The target was the NIF system FeS cluster assembly NifU C-terminal domain-containing protein.

Target sequence: MFPFSDEELKMPVEIVIQKVRPTLTLDGGDITLLGIKDAKVYVRLEGACKGCPSSANTLKYAIENRLKEEIHPDIAIVNVQHGKEADFQIG

Starting minibinder: SLSKKERRKFMKKIKKMLKEMKKEFYALVEKKDKKNGKKKKRFANYFNTFKLIIMQEASKIKSPKEFKKVEKRAVKKYKAMVKMILKEQ

The two are predicted to dock like this:
């Protein structure tokens, strides 16, 4: 079903992230791409975006919906909190 | 190694193949999405992502022997994308 490997998805995903980053920066936040595994895009929300679960959840869905619209309907985003990167073995 | 002329000729062939795939893909998308422009835009985005991936693959080849491999993978991925579209209801 998913026609592209995680490696092949890196550049398209990075492009989508770059498209959304200005909106995040305006709000005092940012986003870091940590990796991709099994069509799950692992990110860390930075700055103003990291400290509020409600805002982080809303932002996660907005970015995820954009990824689904531009790349693949089965792609998902996982928000990784600072210091928890090893729990997902994404690197 | 790959000469500048050989690379240009290969890139022209890949672009032509992608153009024909685009025509076929959009005809399929129009058949499935006669009333809802949202599906048409999403499917167009998927083709653009496919094109981006194939163009990047093509830009990285180092010898003429890789030409057929890139074309073969492009056809395989295109067929997988079409199958995904046909399953989406």
């Amino acid at each position: 079903m998913f026609p592209f490997s995680d490696e092949e998805l890196k550049m398209p995903v990075e492009i989508v992230i770059q498209k959304v980053r200005p909106t995040l920066t305006l709000d005092g936040g940012d986003i870091t791409l940590l990796g991709i595994k099994d069509a799950k895009v692992y990110v860390r929300l930075e700055g103003a975006c990291k400290g509020c679960p409600s805002s982080a959840n809303t932002l996660k869905y907005a970015i995820e919906n954009r990824l689904k619209e531009e790349i693949h309907p089965d792609i998902a985003i996982v928000n990784v909190q600072h210091g928890k990167e090893a729990d997902f073995q994404i690197g | 190694s790959l000469s500048k002329k050989e690379r240009r000729k290969f890139m022209k062939k890949i672009k032509k193949m992608l153009k024909e795939m685009k025509k076929e893909f959009y005809a399929l998308v129009e058949k499935k999405d006669k009333k809802n422009g949202k599906k048409k835009k999403r499917f167009a985005n998927y083709f653009n992502t496919f094109k981006l991936i194939i163009m990047q693959e093509a830009s990285k080849i180092k010898s003429p022997k890789e030409f057929k491999k890139v074309e073969k993978r492009a056809v395989k991925k295109y067929k997988a994308m079409v199958k995904m579209i046909l399953k989406e209801q």

All structures and outcomes here came from computer predictions, and none was measured in a lab.

The first variant changed the starting binder from T to S at position 49, L to F at 52 and I to V at 53. On the binder's second helix, T49 had touched target P12 and I71 and hydrogen-bonded to the E70 backbone. L52 had lain against target M11 and P12, and I53 against F4, E8 and P12. The predicted effect on binding was strongly negative. No reliable complex emerged, perhaps because reshaping neighboring side chains spoiled the fit around target P12.

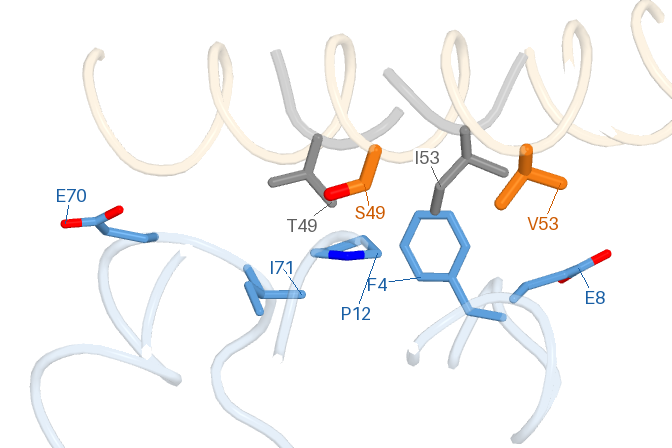
T to S at 49 and I to V at 53 near target F4, P12 and I71, with old side chains gray, new ones orange and target residues blue. Dashes in these pictures mark polar contacts in a single prediction; some don't hold up in repeat predictions, and the text doesn't count them.

Next came R to K at position 42, Y to F at 46 and I to L at 53. Binder R42 had touched target E69, while Y46 had hydrogen-bonded to the K68 backbone and covered E70 through P73. Built from the same baseline, this variant was predicted to be a much weaker binder. Its placement was uncertain. The edits were conservative, but F lacks the hydrogen-bonding hydroxyl and L branches differently from I, and either could have mattered.

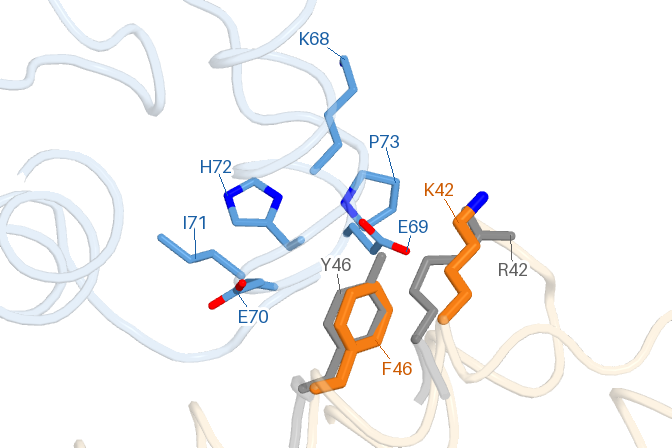
Y to F at 46 and R to K at 42 beside target K68 through P73.

Another variant combined R to Q at position 42, N to S at 45 and T to N at 49. Binder N45 had hydrogen-bonded to the target's E69 backbone and touched E70, between the contacts of R42 and T49. The computed consequence for complex formation was a loss. No dependable pose was found. Removing a positive charge and altering hydrogen-bonding groups may have loosened the hold on this acidic stretch.

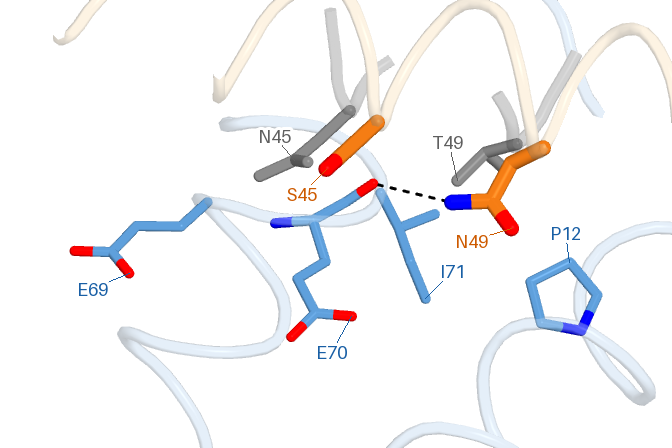
T to N at 49 and N to S at 45 with target P12, E69, E70 and I71.

K to L at position 77, on the third helix, replaced a residue that had touched target F4 and formed a salt bridge with E8. The predicted effect on binding was strongly positive, and the variant became the baseline. L77 rested against target P3 and F4, while binder R73 took over the E8 salt bridge and hydrogen-bonded to the P3 backbone. Binder F50 left F4, and E57 no longer sat near the like-charged E8. L probably suited the nonpolar rings better, with R73 supplying the charge.

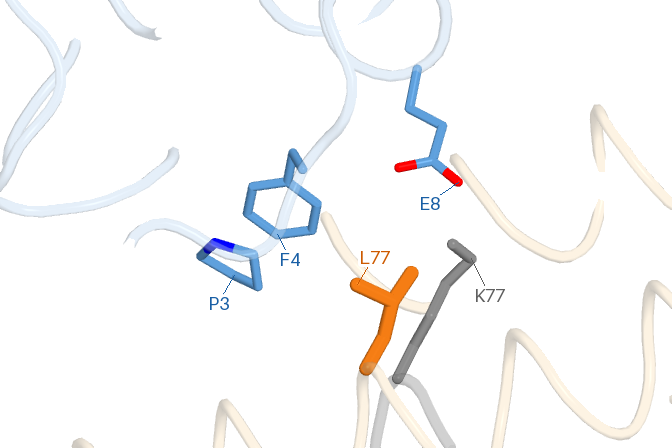
K to L at 77 beside target P3, F4 and E8.

I to R at position 53 was tested alone, at the binder's contact with target F4, E8 and P12. Compared with the new baseline, it was modelled as a far weaker binder. It could not be placed with confidence. Although R can pair with an acid such as E8, a long, charged side chain likely fitted poorly between F4 and P12.

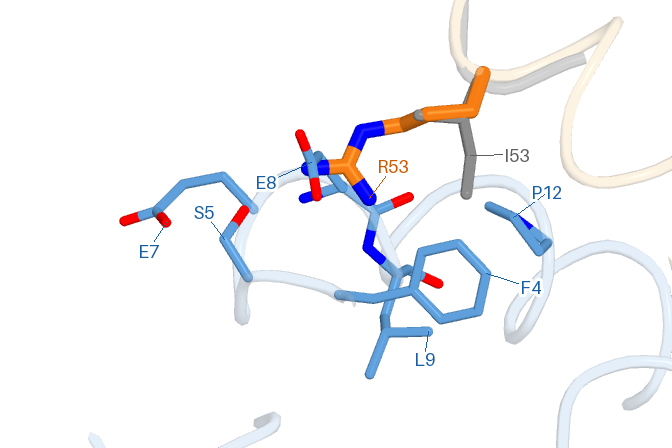
I to R at 53, overlaid on the earlier pose, near target F4, E7, E8 and P12.

I to M at position 53 was then joined by Q to N at 56 and R to Q at 73. Besides the I53 site, these affected Q56, which had touched target M11, and R73, which had held P3 and E8. For complex formation, the prediction was a large loss. The binding geometry was unresolved. Q cannot form a salt bridge and flexible M does not copy the shape of I, but the cause was not isolated.

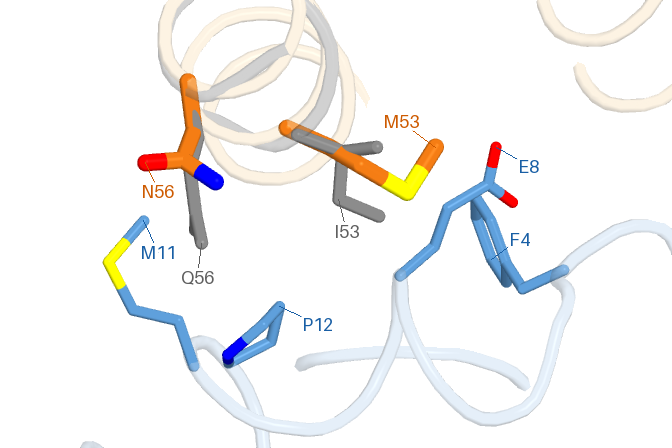
I to M at 53 and Q to N at 56, overlaid on the earlier pose, with target F4, E8, M11 and P12.

The next edits were R to K at position 42, R to P at 73 and M to R at 84. Binder R42 had met target E69, R73 had held P3 and E8, and M84 had lain against H72 and P73. Their predicted effect on binding was strongly negative. The binder shifted: its P73 made no lasting contact, R84 took up target P3 and E8, and K42 only grazed M1. Binder Y46 left target K68, E70 and I71 for M1 and P3, and T49 reached F4. Proline may have disturbed the helix, and the new contacts apparently did not compensate for the old.

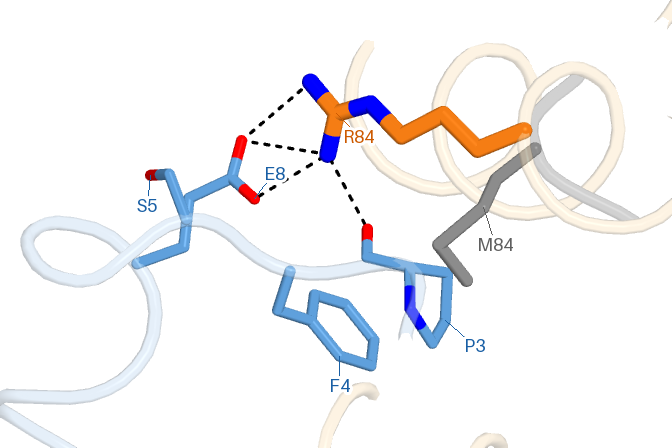
M to R at 84 near target P3, F4 and E8, with the old binder overlaid on the new pose.

Y to R at position 46 came with I to A at 61 and A to Y at 80. Binder Y46 had bonded to the target's K68 backbone and covered E70 through P73, A80 had touched P3, and I61 sat in a loop without stable target contact. This variant was predicted to be the stronger binder and replaced the baseline. R46 hydrogen-bonded to the K68 and E69 backbones and still touched E70 and I71. Y80 lay against P3 and H72 and hydrogen-bonded to H72 and the M1 backbone. A61 stayed clear of the target, and binder L52 lost touch with P12. R plausibly suited the acidic stretch while Y80 took over H72, though their shares could not be separated.

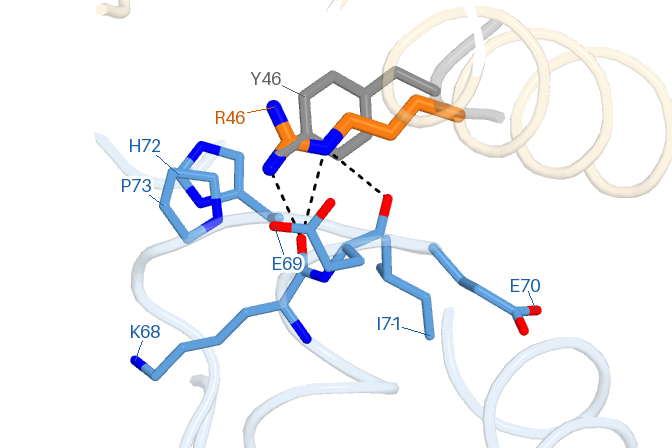
Y to R at 46 beside target K68 through P73.

E to V at position 88 altered a residue in the binder's tail that had only brushed target P73. The expected consequence for complex formation was a loss. V88 had no persistent contact, and so small a change at the interface did not explain the outcome.

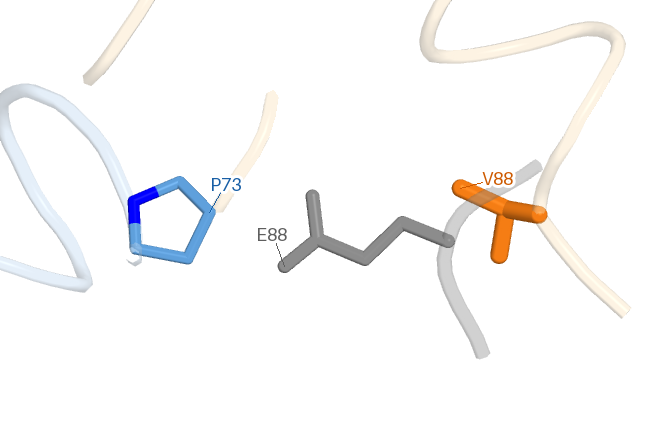
E to V at 88 near target P73.

K to R at position 12, R to M at 42 and L to T at 52 followed. Binder K12 had been off the interface, R42 had by now formed a salt bridge with target E69, and L52 had touched M11. The predicted effect on binding was negative. R12 remained off the interface, T52 still touched M11, and M42 met E69 without a salt bridge. Losing positive charge beside the target's acids was one possible cause.

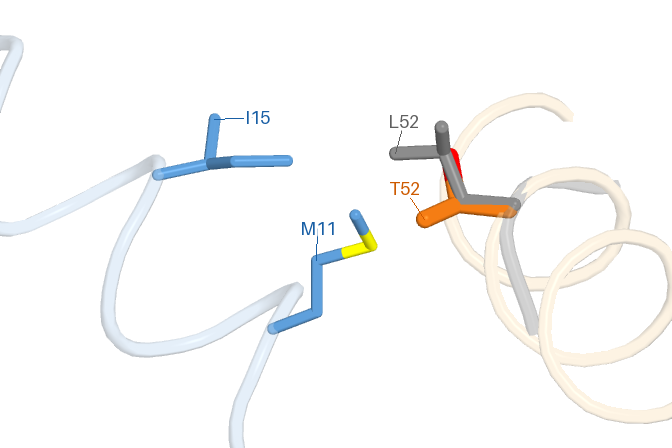
L to T at 52 with target M11 and I15.

L to T at position 52 appeared again, with Q to T at 56 and L to K at 86. Binder L52 and Q56 had both touched target M11, whereas L86 had no regular partner. The variant was modelled as neither stronger nor weaker than the baseline, which stood. T52 reached M11 and P12, T56 only skimmed M11, and K86 stayed away. This edge seemed to accept smaller side chains, which pointed to position 42 or 12 in the preceding loss.

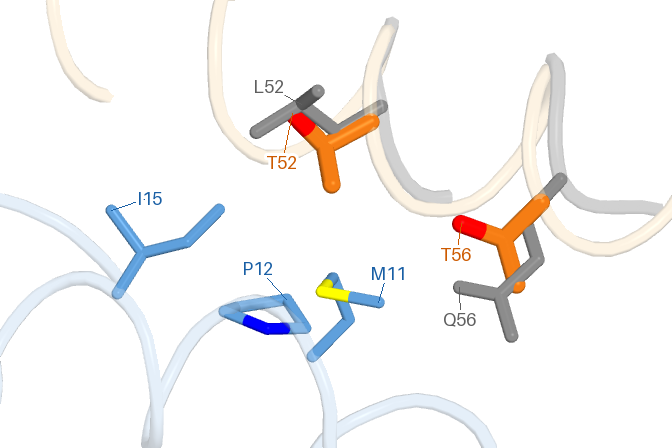
L to T at 52 and Q to T at 56 near target M11, P12 and I15.

E to K at position 20 reversed a charge on the binder's first helix, where E20 had not engaged the target. The prediction showed essentially no difference in complex formation, and the edit was not kept. K20 did not engage it either, and was presumably too distant to matter.

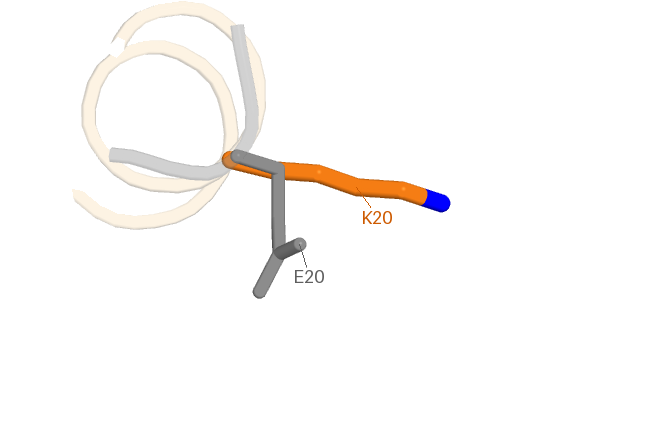
E to K at 20, with no target residue near enough to draw.

N to L at position 45 replaced a side chain that touched target E70 in the baseline. Its predicted effect on binding was neutral, so N stayed. L45 kept that contact, while binder R42 lost its salt bridge with E69. The bridge therefore seemed dispensable here, and its absence alone might not explain the loss seen with M42.

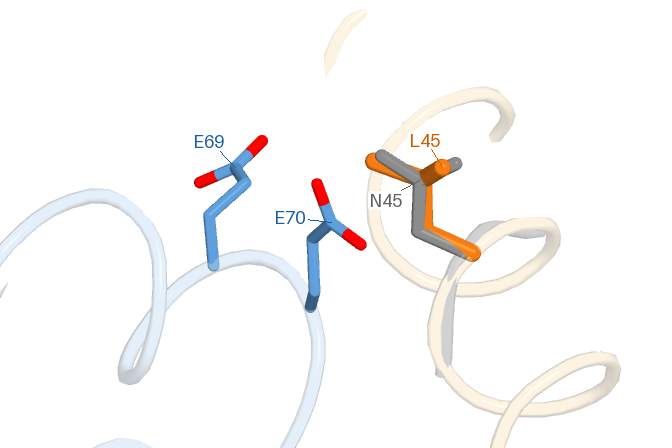
N to L at 45 beside target E69 and E70.

T to S at position 49 was combined with I to D at 53 and Q to M at 56. The old residues had spanned target F4, E8, M11, P12, E70 and I71. Against the baseline, this was computed to be a much weaker binder. No trustworthy arrangement appeared. D would put an acid beside target E8 and nonpolar rings, and S lacks the methyl group of T, both plausible liabilities.

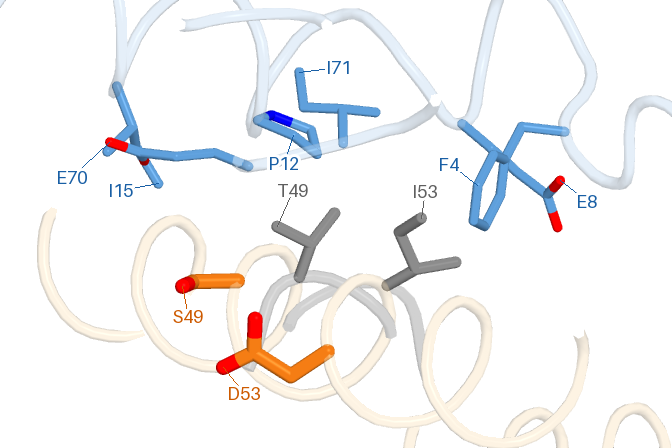
T to S at 49 and I to D at 53 among target F4, E8, P12 and I71.

K to R at position 41, N to L at 45 and N to G at 48 were made together. Of these binder residues, only N45 had consistently touched the target, at E70. Predicted complex formation showed little difference, and the baseline remained. L45 touched E70, R41 and G48 found no partners, and the bridge from binder R42 to target E69 again disappeared. The result echoed the lone edit at 45, suggesting that positions 41 and 48 mattered little.

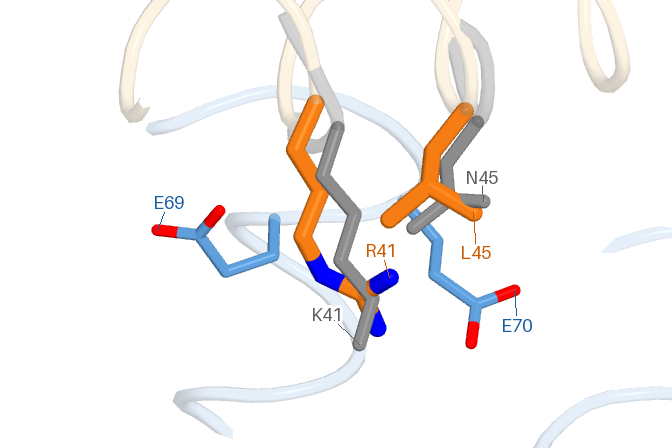
N to L at 45 and K to R at 41 near target E69 and E70.

R to K at position 42 was tried with T to F at 49 and Q to M at 56. Binder R42 had paired with target E69, T49 had met P12, I71 and the E70 backbone, and Q56 had touched M11. The predicted effect on binding was strongly negative. The complex was poorly defined. F cannot make the hydroxyl bond of T and may have been too bulky, although the other edits could have contributed.

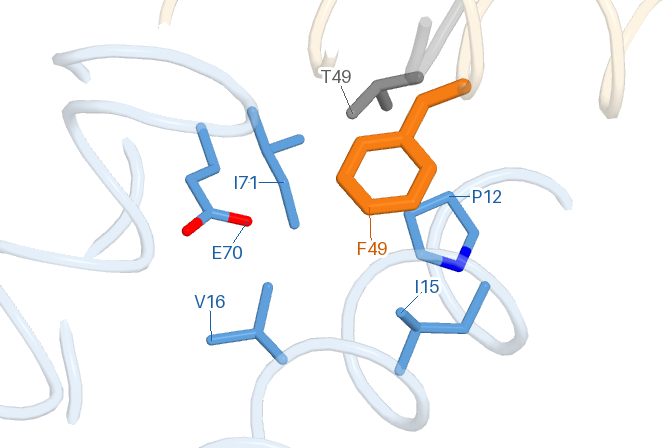
T to F at 49 near target P12, I15, E70 and I71.

N to K at position 45 was made with I to A at 53 and R to K at 73. Binder N45 had touched target E70, I53 had met F4, E8 and P12, and R73 had held P3 and E8. This variant of the baseline was predicted to bind far more weakly. It gave no convincing pose. A53 would leave a nonpolar gap, and K73 might not reproduce the hydrogen bonding of R despite its charge.

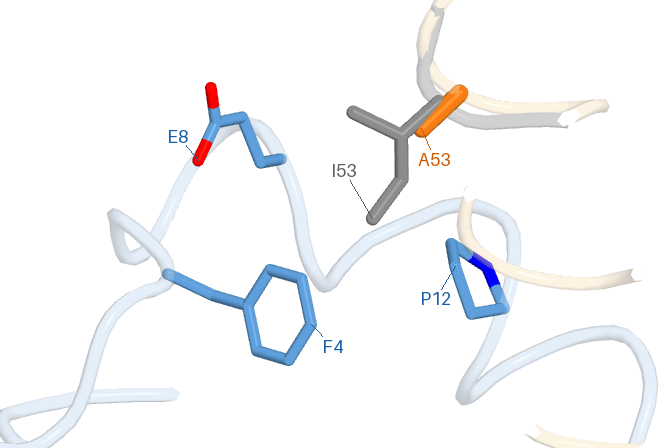
I to A at 53, overlaid on the earlier pose, with target F4, E8 and P12.

The best design carried K to L at position 77, Y to R at 46, I to A at 61 and A to Y at 80. It was predicted to bind far better than the start, with a confidently modelled interface.

Final sequence: SLSKKERRKFMKKIKKMLKEMKKEFYALVEKKDKKNGKKKKRFANRFNTFKLIIMQEASKAKSPKEFKKVEKRAVKLYKYMVKMILKEQ

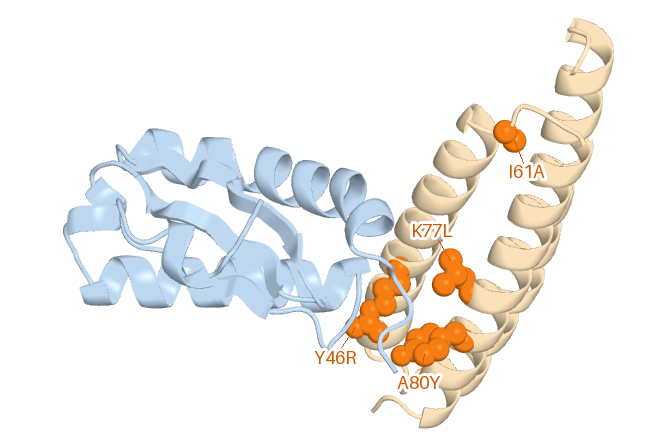
The final complex, with the target pale blue, the binder pale orange and side chains that differ from the start as orange spheres.

The predictions favored a binder whose second and third helices carried a nonpolar center bordered by arginines. That center had I53 against target F4 and P12, L77 against P3 and F4, and a small, hydroxyl-bearing T49 meeting P12, I71 and the E70 backbone. At its borders, R73 paired with target E8, and R42 and R46 faced the stretch from K68 to I71. Y80 offered a ring and a hydroxyl toward target M1, P3 and H72, though it was only tested together with R46 and A61. Binder positions 45, 52 and 56 tolerated some substitution.

The predictions argued most directly against R at 53, K at 77 and V at 88. Every variant that altered R42, T49, I53 or R73 also fared worse, even with similar side chains. Nearly all carried several edits, so those residues were best left in place without each being shown to be essential.